Tuning a helical minibinder against an ATP-binding protein

A tryptophan stands at one end of the binding site on the target, an ATP-binding protein from Actinomycetes. Beside it runs a largely helical surface of leucines, isoleucines and alanines, bordered by serines and charged side chains. All structures and binding effects described here are predictions drawn from computer-built interfaces, with nothing measured.

Target sequence: MVIDNAFVIVSGLPASGKSTLARGLAAELGLPVIDKDVILESLYDSLGIGDQAWRYRLSRASDDILFALATDAGRAILVNWWHRDTAPVRIRQLDAQLVEVFCDCDPGLVAERFRTRKRHPGHLDQGLTREEISDRVAVWAAHPGPLGLGGHALIVDTAQTVDITTLAEEVDALIAGTQR

Starting binder: SKKRFLRLLKKISLILLRLWLIKKKGTDEDFSLSDSDIKEFIKFEKKFFKKNISNISDEDFYLISSFSISYAKSRR

In silico complex, binder last:
Amino acid sequence: MVIDNAFVIVSGLPASGKSTLARGLAAELGLPVIDKDVILESLYDSLGIGDQAWRYRLSRASDDILFALATDAGRAILVNWWHRDTAPVRIRQLDAQLVEVFCDCDPGLVAERFRTRKRHPGHLDQGLTREEISDRVAVWAAHPGPLGLGGHALIVDTAQTVDITTLAEEVDALIAGTQR
Amino acid sequence: SKKRFLRLLKKISLILLRLWLIKKKGTDEDFSLSDSDIKEFIKFEKKFFKKNISNISDEDFYLISSFSISYAKSRR
């Protein structure tokens, strides 16, 4: 029994470097990137921003669109802030070979990156105080580590410069090793 | 395959239609579309697909738009 479909699941805290890492891996692996925030920000640009209820609705739709695109692509790098309670079930429903790449980044650095980054206003997370950001990061970091998808997981220290070429070779080997 | 790709686009187009209806009409249960609504929805949908799905042909886009508009008419 051979499974042709394969996904690289890039996980980690908001502002942990997921999108940058995913773009580097994509270049090395020759895979498309499907990034939830790109889809969601396209919806913000096209339909306008709104209140929290509108944001949640667009966010759910962007997740649905992400999984539809993944199913069509068959092989891709998927980037999201994956909800630990719900995302593993949806990811496993792709019925594919899975390699998780977890961006391990010090919560203090995450908080600083989150505070200073430019974000689309539709996310409704601009203007937070340092204390509010610290509190959010503490909640996010209370359950550290990979999602635990039942396949291989690589932990990558994204507080440091990442050797993308070596990481891509590891990912490629794991995909090849599980195709039997 | 081309059929699987079109099925994907139709699924996404229906998601977009429901979002647009909620934005425009406050509900995704009113599928009444004026000619102006149709033009606005097509413009919105084209912008979204162009940004998020590379190499969608004009022909495939017209098929998808026609499908979604027909779906809305069947639900009136």

The binder's first helix stretches from target Asp72 to that tryptophan, Trp54, and its second helix covers the region from target Ile39 to Leu47. Each round mutates the best binder so far, called the reference.

Round 1 changes isoleucine 42 to valine and lysine 46 to glutamate, second-helix positions with no stable hold on the target. The predicted effect is neutral, and the reference stays. Neither replacement engages the target, although binder Lys23 gains a hydrogen bond to the backbone of target Ile49.

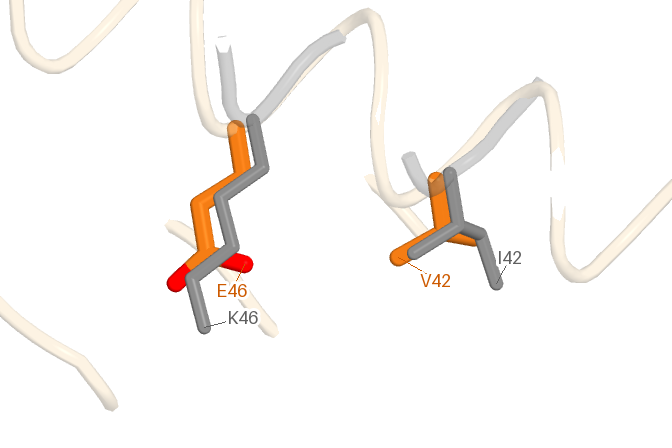
Isoleucine 42 to valine and lysine 46 to glutamate, with old side chains gray and new ones orange; target residues, blue in other close-ups, are too distant to appear. Each close-up shows one of several predicted models, with close polar atoms joined by dashes; the text follows the consensus of the predictions, so the two can differ.

Round 2 mutates serine 13 to glycine in the first helix and lysine 50 to glutamate in the second, both lacking a lasting target contact. Computed binding is essentially unchanged, so neither is kept. The new residues also make no contact, while binder Arg18 comes near the like-charged target Arg57.

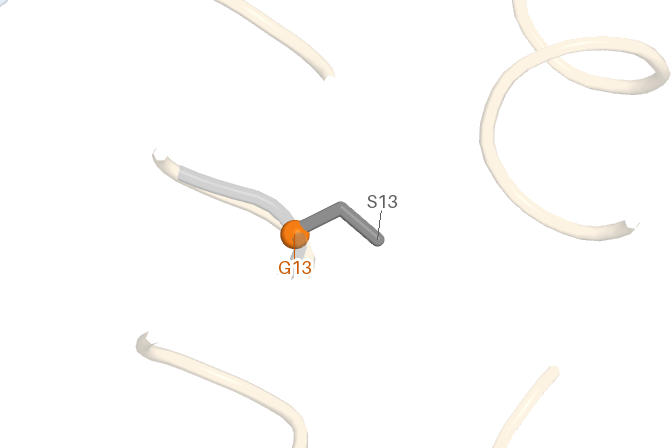
Serine 13 to glycine, with no target residue near enough to draw.

Round 3 changes isoleucine 12 to phenylalanine and tryptophan 20 to isoleucine in the first helix. Ile12 rests on target Ile65, Ala68 and Leu69, and Trp20 on target Leu47. The variant scores far below the reference. Both replacements keep those partners, but binder Ile53 leaves target Leu69. The ring at position 12 may be too bulky, though neither mutation is tested alone.

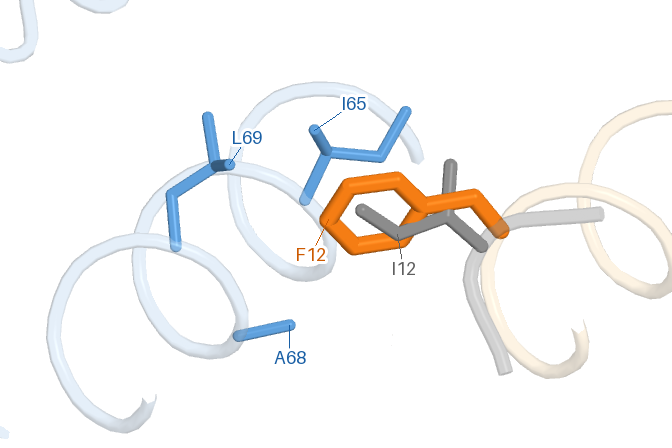
Isoleucine 12 to phenylalanine beside target Ile65, Ala68 and Leu69.

Round 4 combines lysine 11 to arginine, tryptophan 20 to phenylalanine, serine 36 to glutamate and serine 54 to glycine. Of the old residues, only Trp20 touches the target, at Leu47. Computed binding goes up, and all four mutations enter the reference. The contacts do not explain why: Phe20 has no regular partner, Arg11 sits near the positive target Arg90, and binder Lys51 loses its salt bridge to target Asp45.

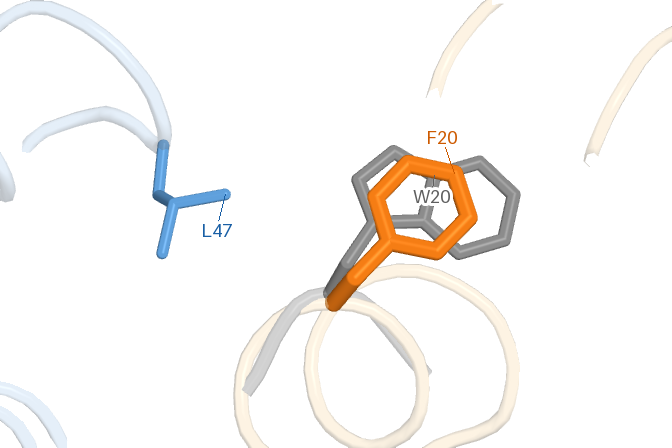
Tryptophan 20 to phenylalanine near target Leu47.

Round 5 changes only arginine 4 to lysine, early in the first helix, where the arginine grazes target Thr71 and Asp72. The predicted effect is negative. Lys4 makes no persistent contact, suggesting that arginine's longer reach and multiple hydrogen-bond donors suit this edge of the site.

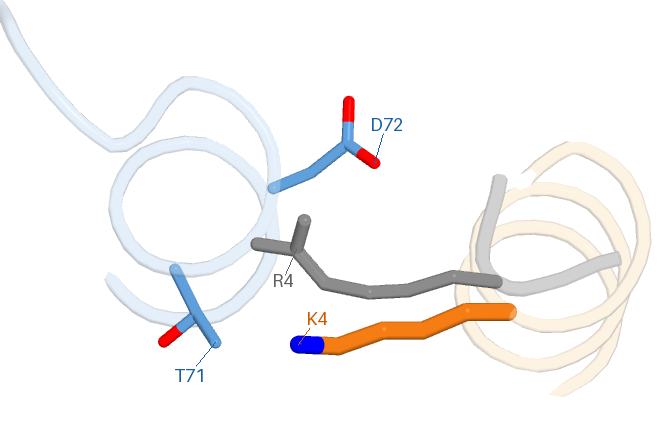
Arginine 4 to lysine near target Thr71 and Asp72.

Round 6 mutates arginine 4 to asparagine, phenylalanine 5 to histidine, isoleucine 15 to valine and phenylalanine 48 to alanine. The first two brush target Asp72, Ile15 meets target Ala61 and Ile65, and second-helix Phe48 nestles among target Ile39, Ser42, Leu43 and Ile65. Computed binding goes down sharply, and the binder cannot be placed reliably. Removing the Phe48 ring plausibly leaves a hydrophobic gap, but the other mutations may contribute.

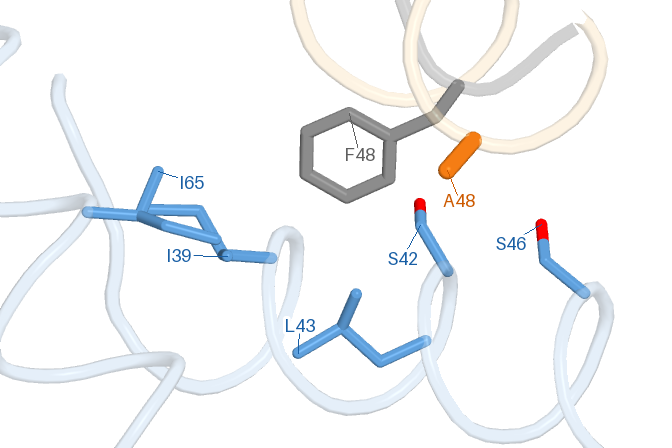
Phenylalanine 48 to alanine among target Ile39, Ser42, Leu43, Ser46 and Ile65.

Round 7 makes phenylalanine 5 to tyrosine, leucine 16 to serine, phenylalanine 44 to leucine and phenylalanine 48 to alanine mutations. Phe5 and Phe48 sit as before, Leu16 skims target Leu43 and Ile65, and Phe44 covers target Leu43, Ser46 and Leu47. The predicted effect is strongly negative, again with an uncertain binding arrangement. Ala48 is common to both rounds, which strengthens the suspicion without proving it.

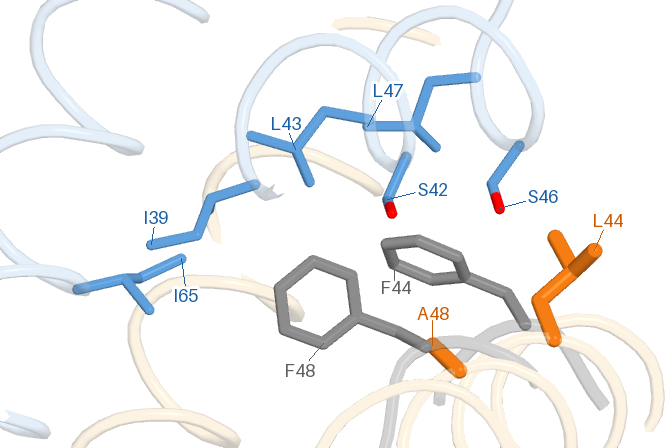
Phenylalanine 48 to alanine and phenylalanine 44 to leucine, overlaid on the earlier design's pose beside target Ile39, Leu43, Leu47 and Ile65.

Round 8 changes lysine 23 to tyrosine, glutamate 40 to serine, lysine 47 to leucine and alanine 72 to serine. Only Lys23 engages the target, lying against Trp54 and Leu47 and hydrogen bonding to the latter's backbone. This design scores far below the reference. Tyr23 retains the packing but loses the bond, and binder Ile12 and Ile15 lose target Ile65 and Ala61, respectively. The lysine's amine may help position the first helix.

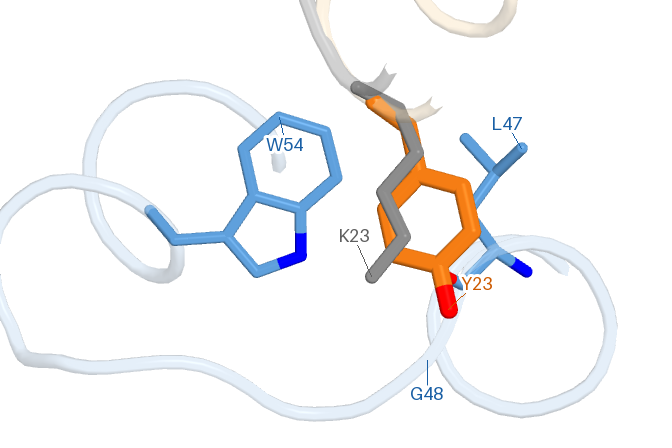
Lysine 23 to tyrosine beside target Leu47, Gly48 and Trp54.

Round 9 combines isoleucine 12 to leucine, isoleucine 22 to asparagine, phenylalanine 44 to tyrosine and asparagine 52 to threonine. On the target, the old residues respectively meet Ile65 and Leu69; Trp54 and Arg57; Leu43, Ser46 and Leu47; and Ile39 and Ser42. Computed binding goes down. Asn22 and Thr52 hydrogen bond to target Arg57 and Ser42, but the four positions give up target Leu69, Trp54, Leu43 and Ile39. Polar contacts apparently cannot repay the lost nonpolar packing.

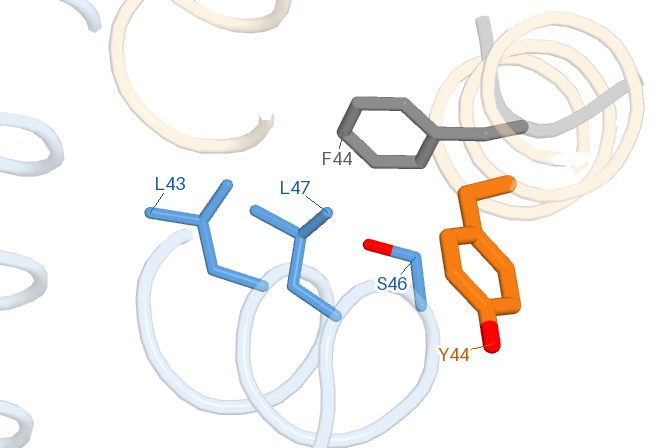
Phenylalanine 44 to tyrosine beside target Leu43, Ser46 and Leu47.

Round 10 mutates phenylalanine 5 to histidine, isoleucine 15 to phenylalanine, isoleucine 22 to methionine and phenylalanine 44 to histidine. Their target partners include Asp72, Ala61, Trp54 and Leu47, in that order. The predicted effect is large and negative. His5 and His44 hydrogen bond to target Asp72 and Ser46, and Met22 preserves the old packing. However, Phe15 loses target Ala61 and His44 leaves both target leucines, so reduced hydrophobic contact is again a likely cause.

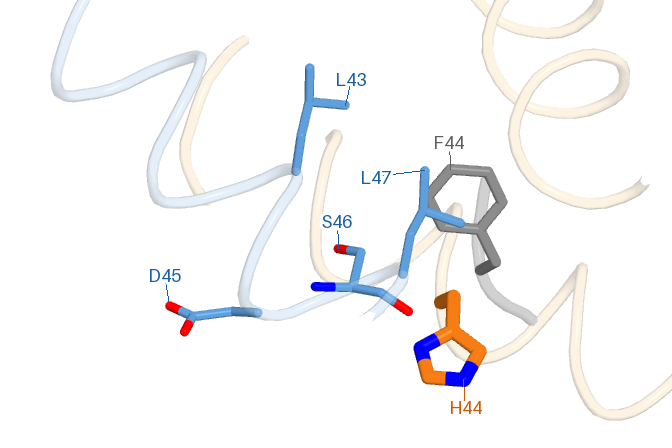
Phenylalanine 44 to histidine beside target Leu43, Asp45, Ser46 and Leu47.

Round 11 changes leucine 19 to phenylalanine and phenylalanine 44 to arginine. First-helix Leu19 sits among target Leu43, Leu47, Leu58 and Ala61, sharing the first two with Phe44. Computed binding goes down steeply, and no dependable model of the complex emerges. A ring may overfill the leucine's space, a charge may suit the nonpolar surface poorly, or both.

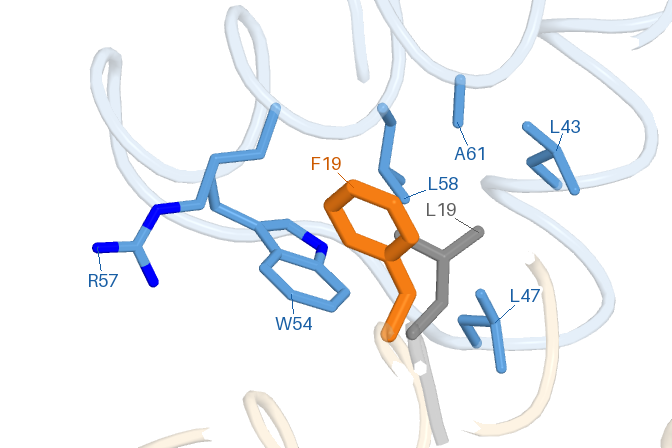
Leucine 19 to phenylalanine among target Leu43, Leu47, Trp54, Arg57, Leu58 and Ala61.

Round 12 tests phenylalanine 44 to leucine alone, replacing the ring that lies over target Leu43, Ser46 and Leu47. The variant scores above the reference and replaces it. Leu44 touches target Ser46 and Leu47, and its backbone hydrogen bonds to that serine. Binder Phe20 now reaches target Leu47, and the Lys51 salt bridge returns. A smaller side chain may let the second helix settle better, so this mutation probably did not cause the loss in round 7.

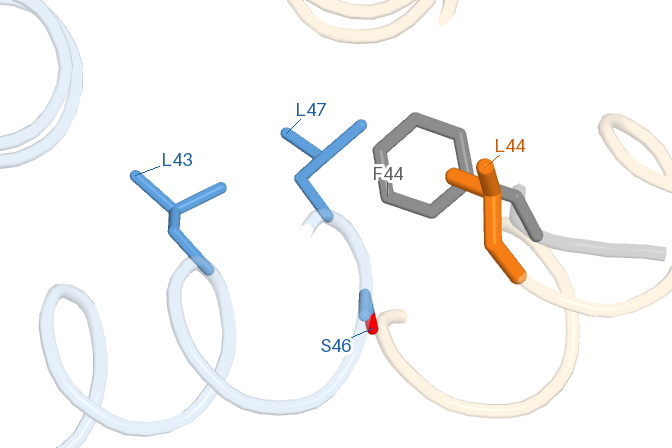
Phenylalanine 44 to leucine beside target Leu43, Ser46 and Leu47.

Round 13 changes leucine 44 to alanine and glutamate 45 to leucine. Leu44 contacts target Ser46 and Leu47, whereas Glu45 has no stable partner. The predicted effect is positive, and both mutations are carried forward. Ala44 touches only target Ser46, and Leu45 stays off the interface. Binder Arg11 and Leu16 pick up target Ala68 and Leu43, while Lys23 shifts its hydrogen bond to the backbone of target Ile49. Less bulk at position 44 may allow other residues to fit more closely.

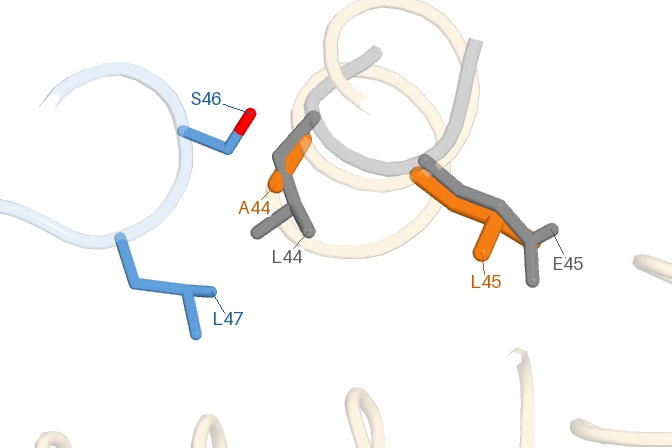
Leucine 44 to alanine and glutamate 45 to leucine near target Ser46 and Leu47.

Round 14 mutates arginine 4 to lysine and leucine 8 to arginine. In this reference, Arg4 bonds to the backbone of target Thr71 and forms a salt bridge with target Asp72, while Leu8 leans on target Ala68, Leu69 and Asp72. Computed binding goes down. Lys4 loses both interactions, echoing round 5, and Arg8 lies against target Thr71 and Asp72, abandoning the nonpolar pair. Either change could be responsible.

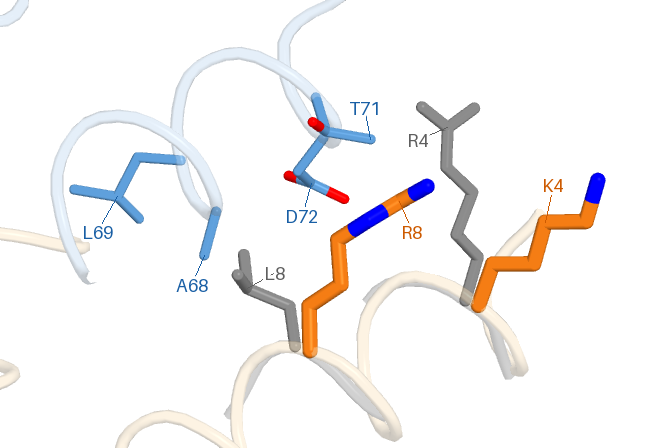
Leucine 8 to arginine and arginine 4 to lysine near target Ala68, Leu69, Thr71 and Asp72.

Round 15 returns alanine 44 to leucine, where the alanine touches target Ser46. The result scores below the reference. Leu44 regains target Leu47, but binder Leu16 loses target Leu43, and binder Lys23 and Phe48 lose hydrogen bonds to target Ile49 and Ser46. Because Leu45 remains, this isolates the advantage of alanine, which seems to lie in making room for contacts elsewhere.

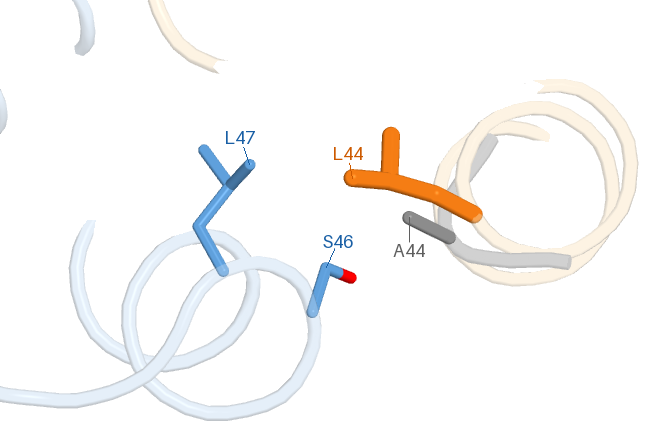
Alanine 44 to leucine beside target Ser46 and Leu47.

Round 16 combines arginine 11 to alanine, isoleucine 15 to leucine, phenylalanine 20 to isoleucine and lysine 51 to serine. The old residues contact target Ala68, Ile65, Leu47 and Asp45, respectively. The predicted effect is negative. Leu15 adds target Ala61 and Ile20 keeps target Leu47, but Ala11 loses contact and Ser51 merely grazes target Ser42. The missing salt bridge may matter, as may packing lost by binder Leu8, Leu19 and Ile22.

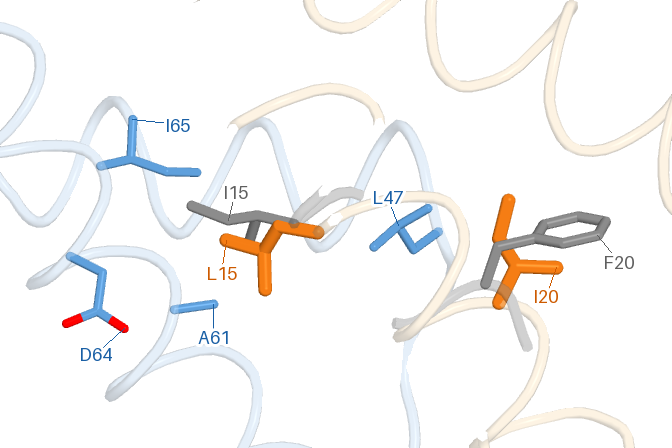
Isoleucine 15 to leucine and phenylalanine 20 to isoleucine near target Leu47, Ala61, Asp64 and Ile65.

The best design comes from round 13, with a confidently modelled interface and predicted binding far above the start. It carries Arg11, Phe20, Glu36, Ala44, Leu45 and Gly54.

Final binder: SKKRFLRLLKRISLILLRLFLIKKKGTDEDFSLSDEDIKEFIKALKKFFKKNIGNISDEDFYLISSFSISYAKSRR

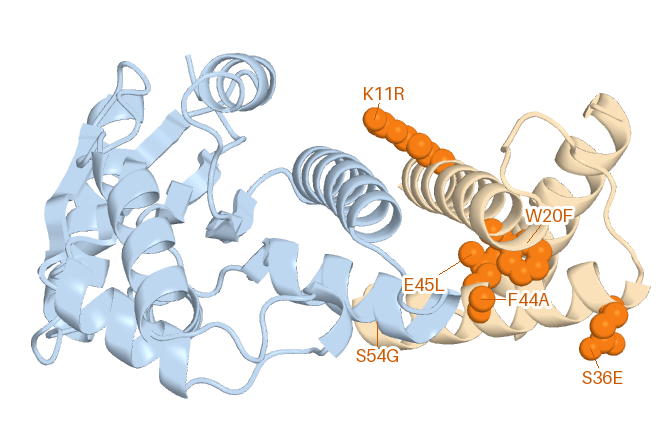
The final complex, with the target pale blue, the binder pale orange and side chains that differ from the start as orange spheres.

The predictions favor a binder with aliphatic side chains at positions 8, 12, 15, 19 and 22, following the target surface from Leu69 to Trp54, and a phenylalanine at 48 against target Ile39, Leu43 and Ile65. Around this core, binder Lys23, Lys51 and Asn52 supply polar links to the target's backbone, Asp45 and Ser42. These preferences are inferred from combined mutations. Single mutations give firmer support to arginine over lysine at position 4, and to a small side chain at 44, where alanine outperforms leucine and leucine outperforms phenylalanine. The results argue against rings at 12, 15 or 19, against removing the ring at 48, and against trading hydrophobic packing for hydrogen bonds.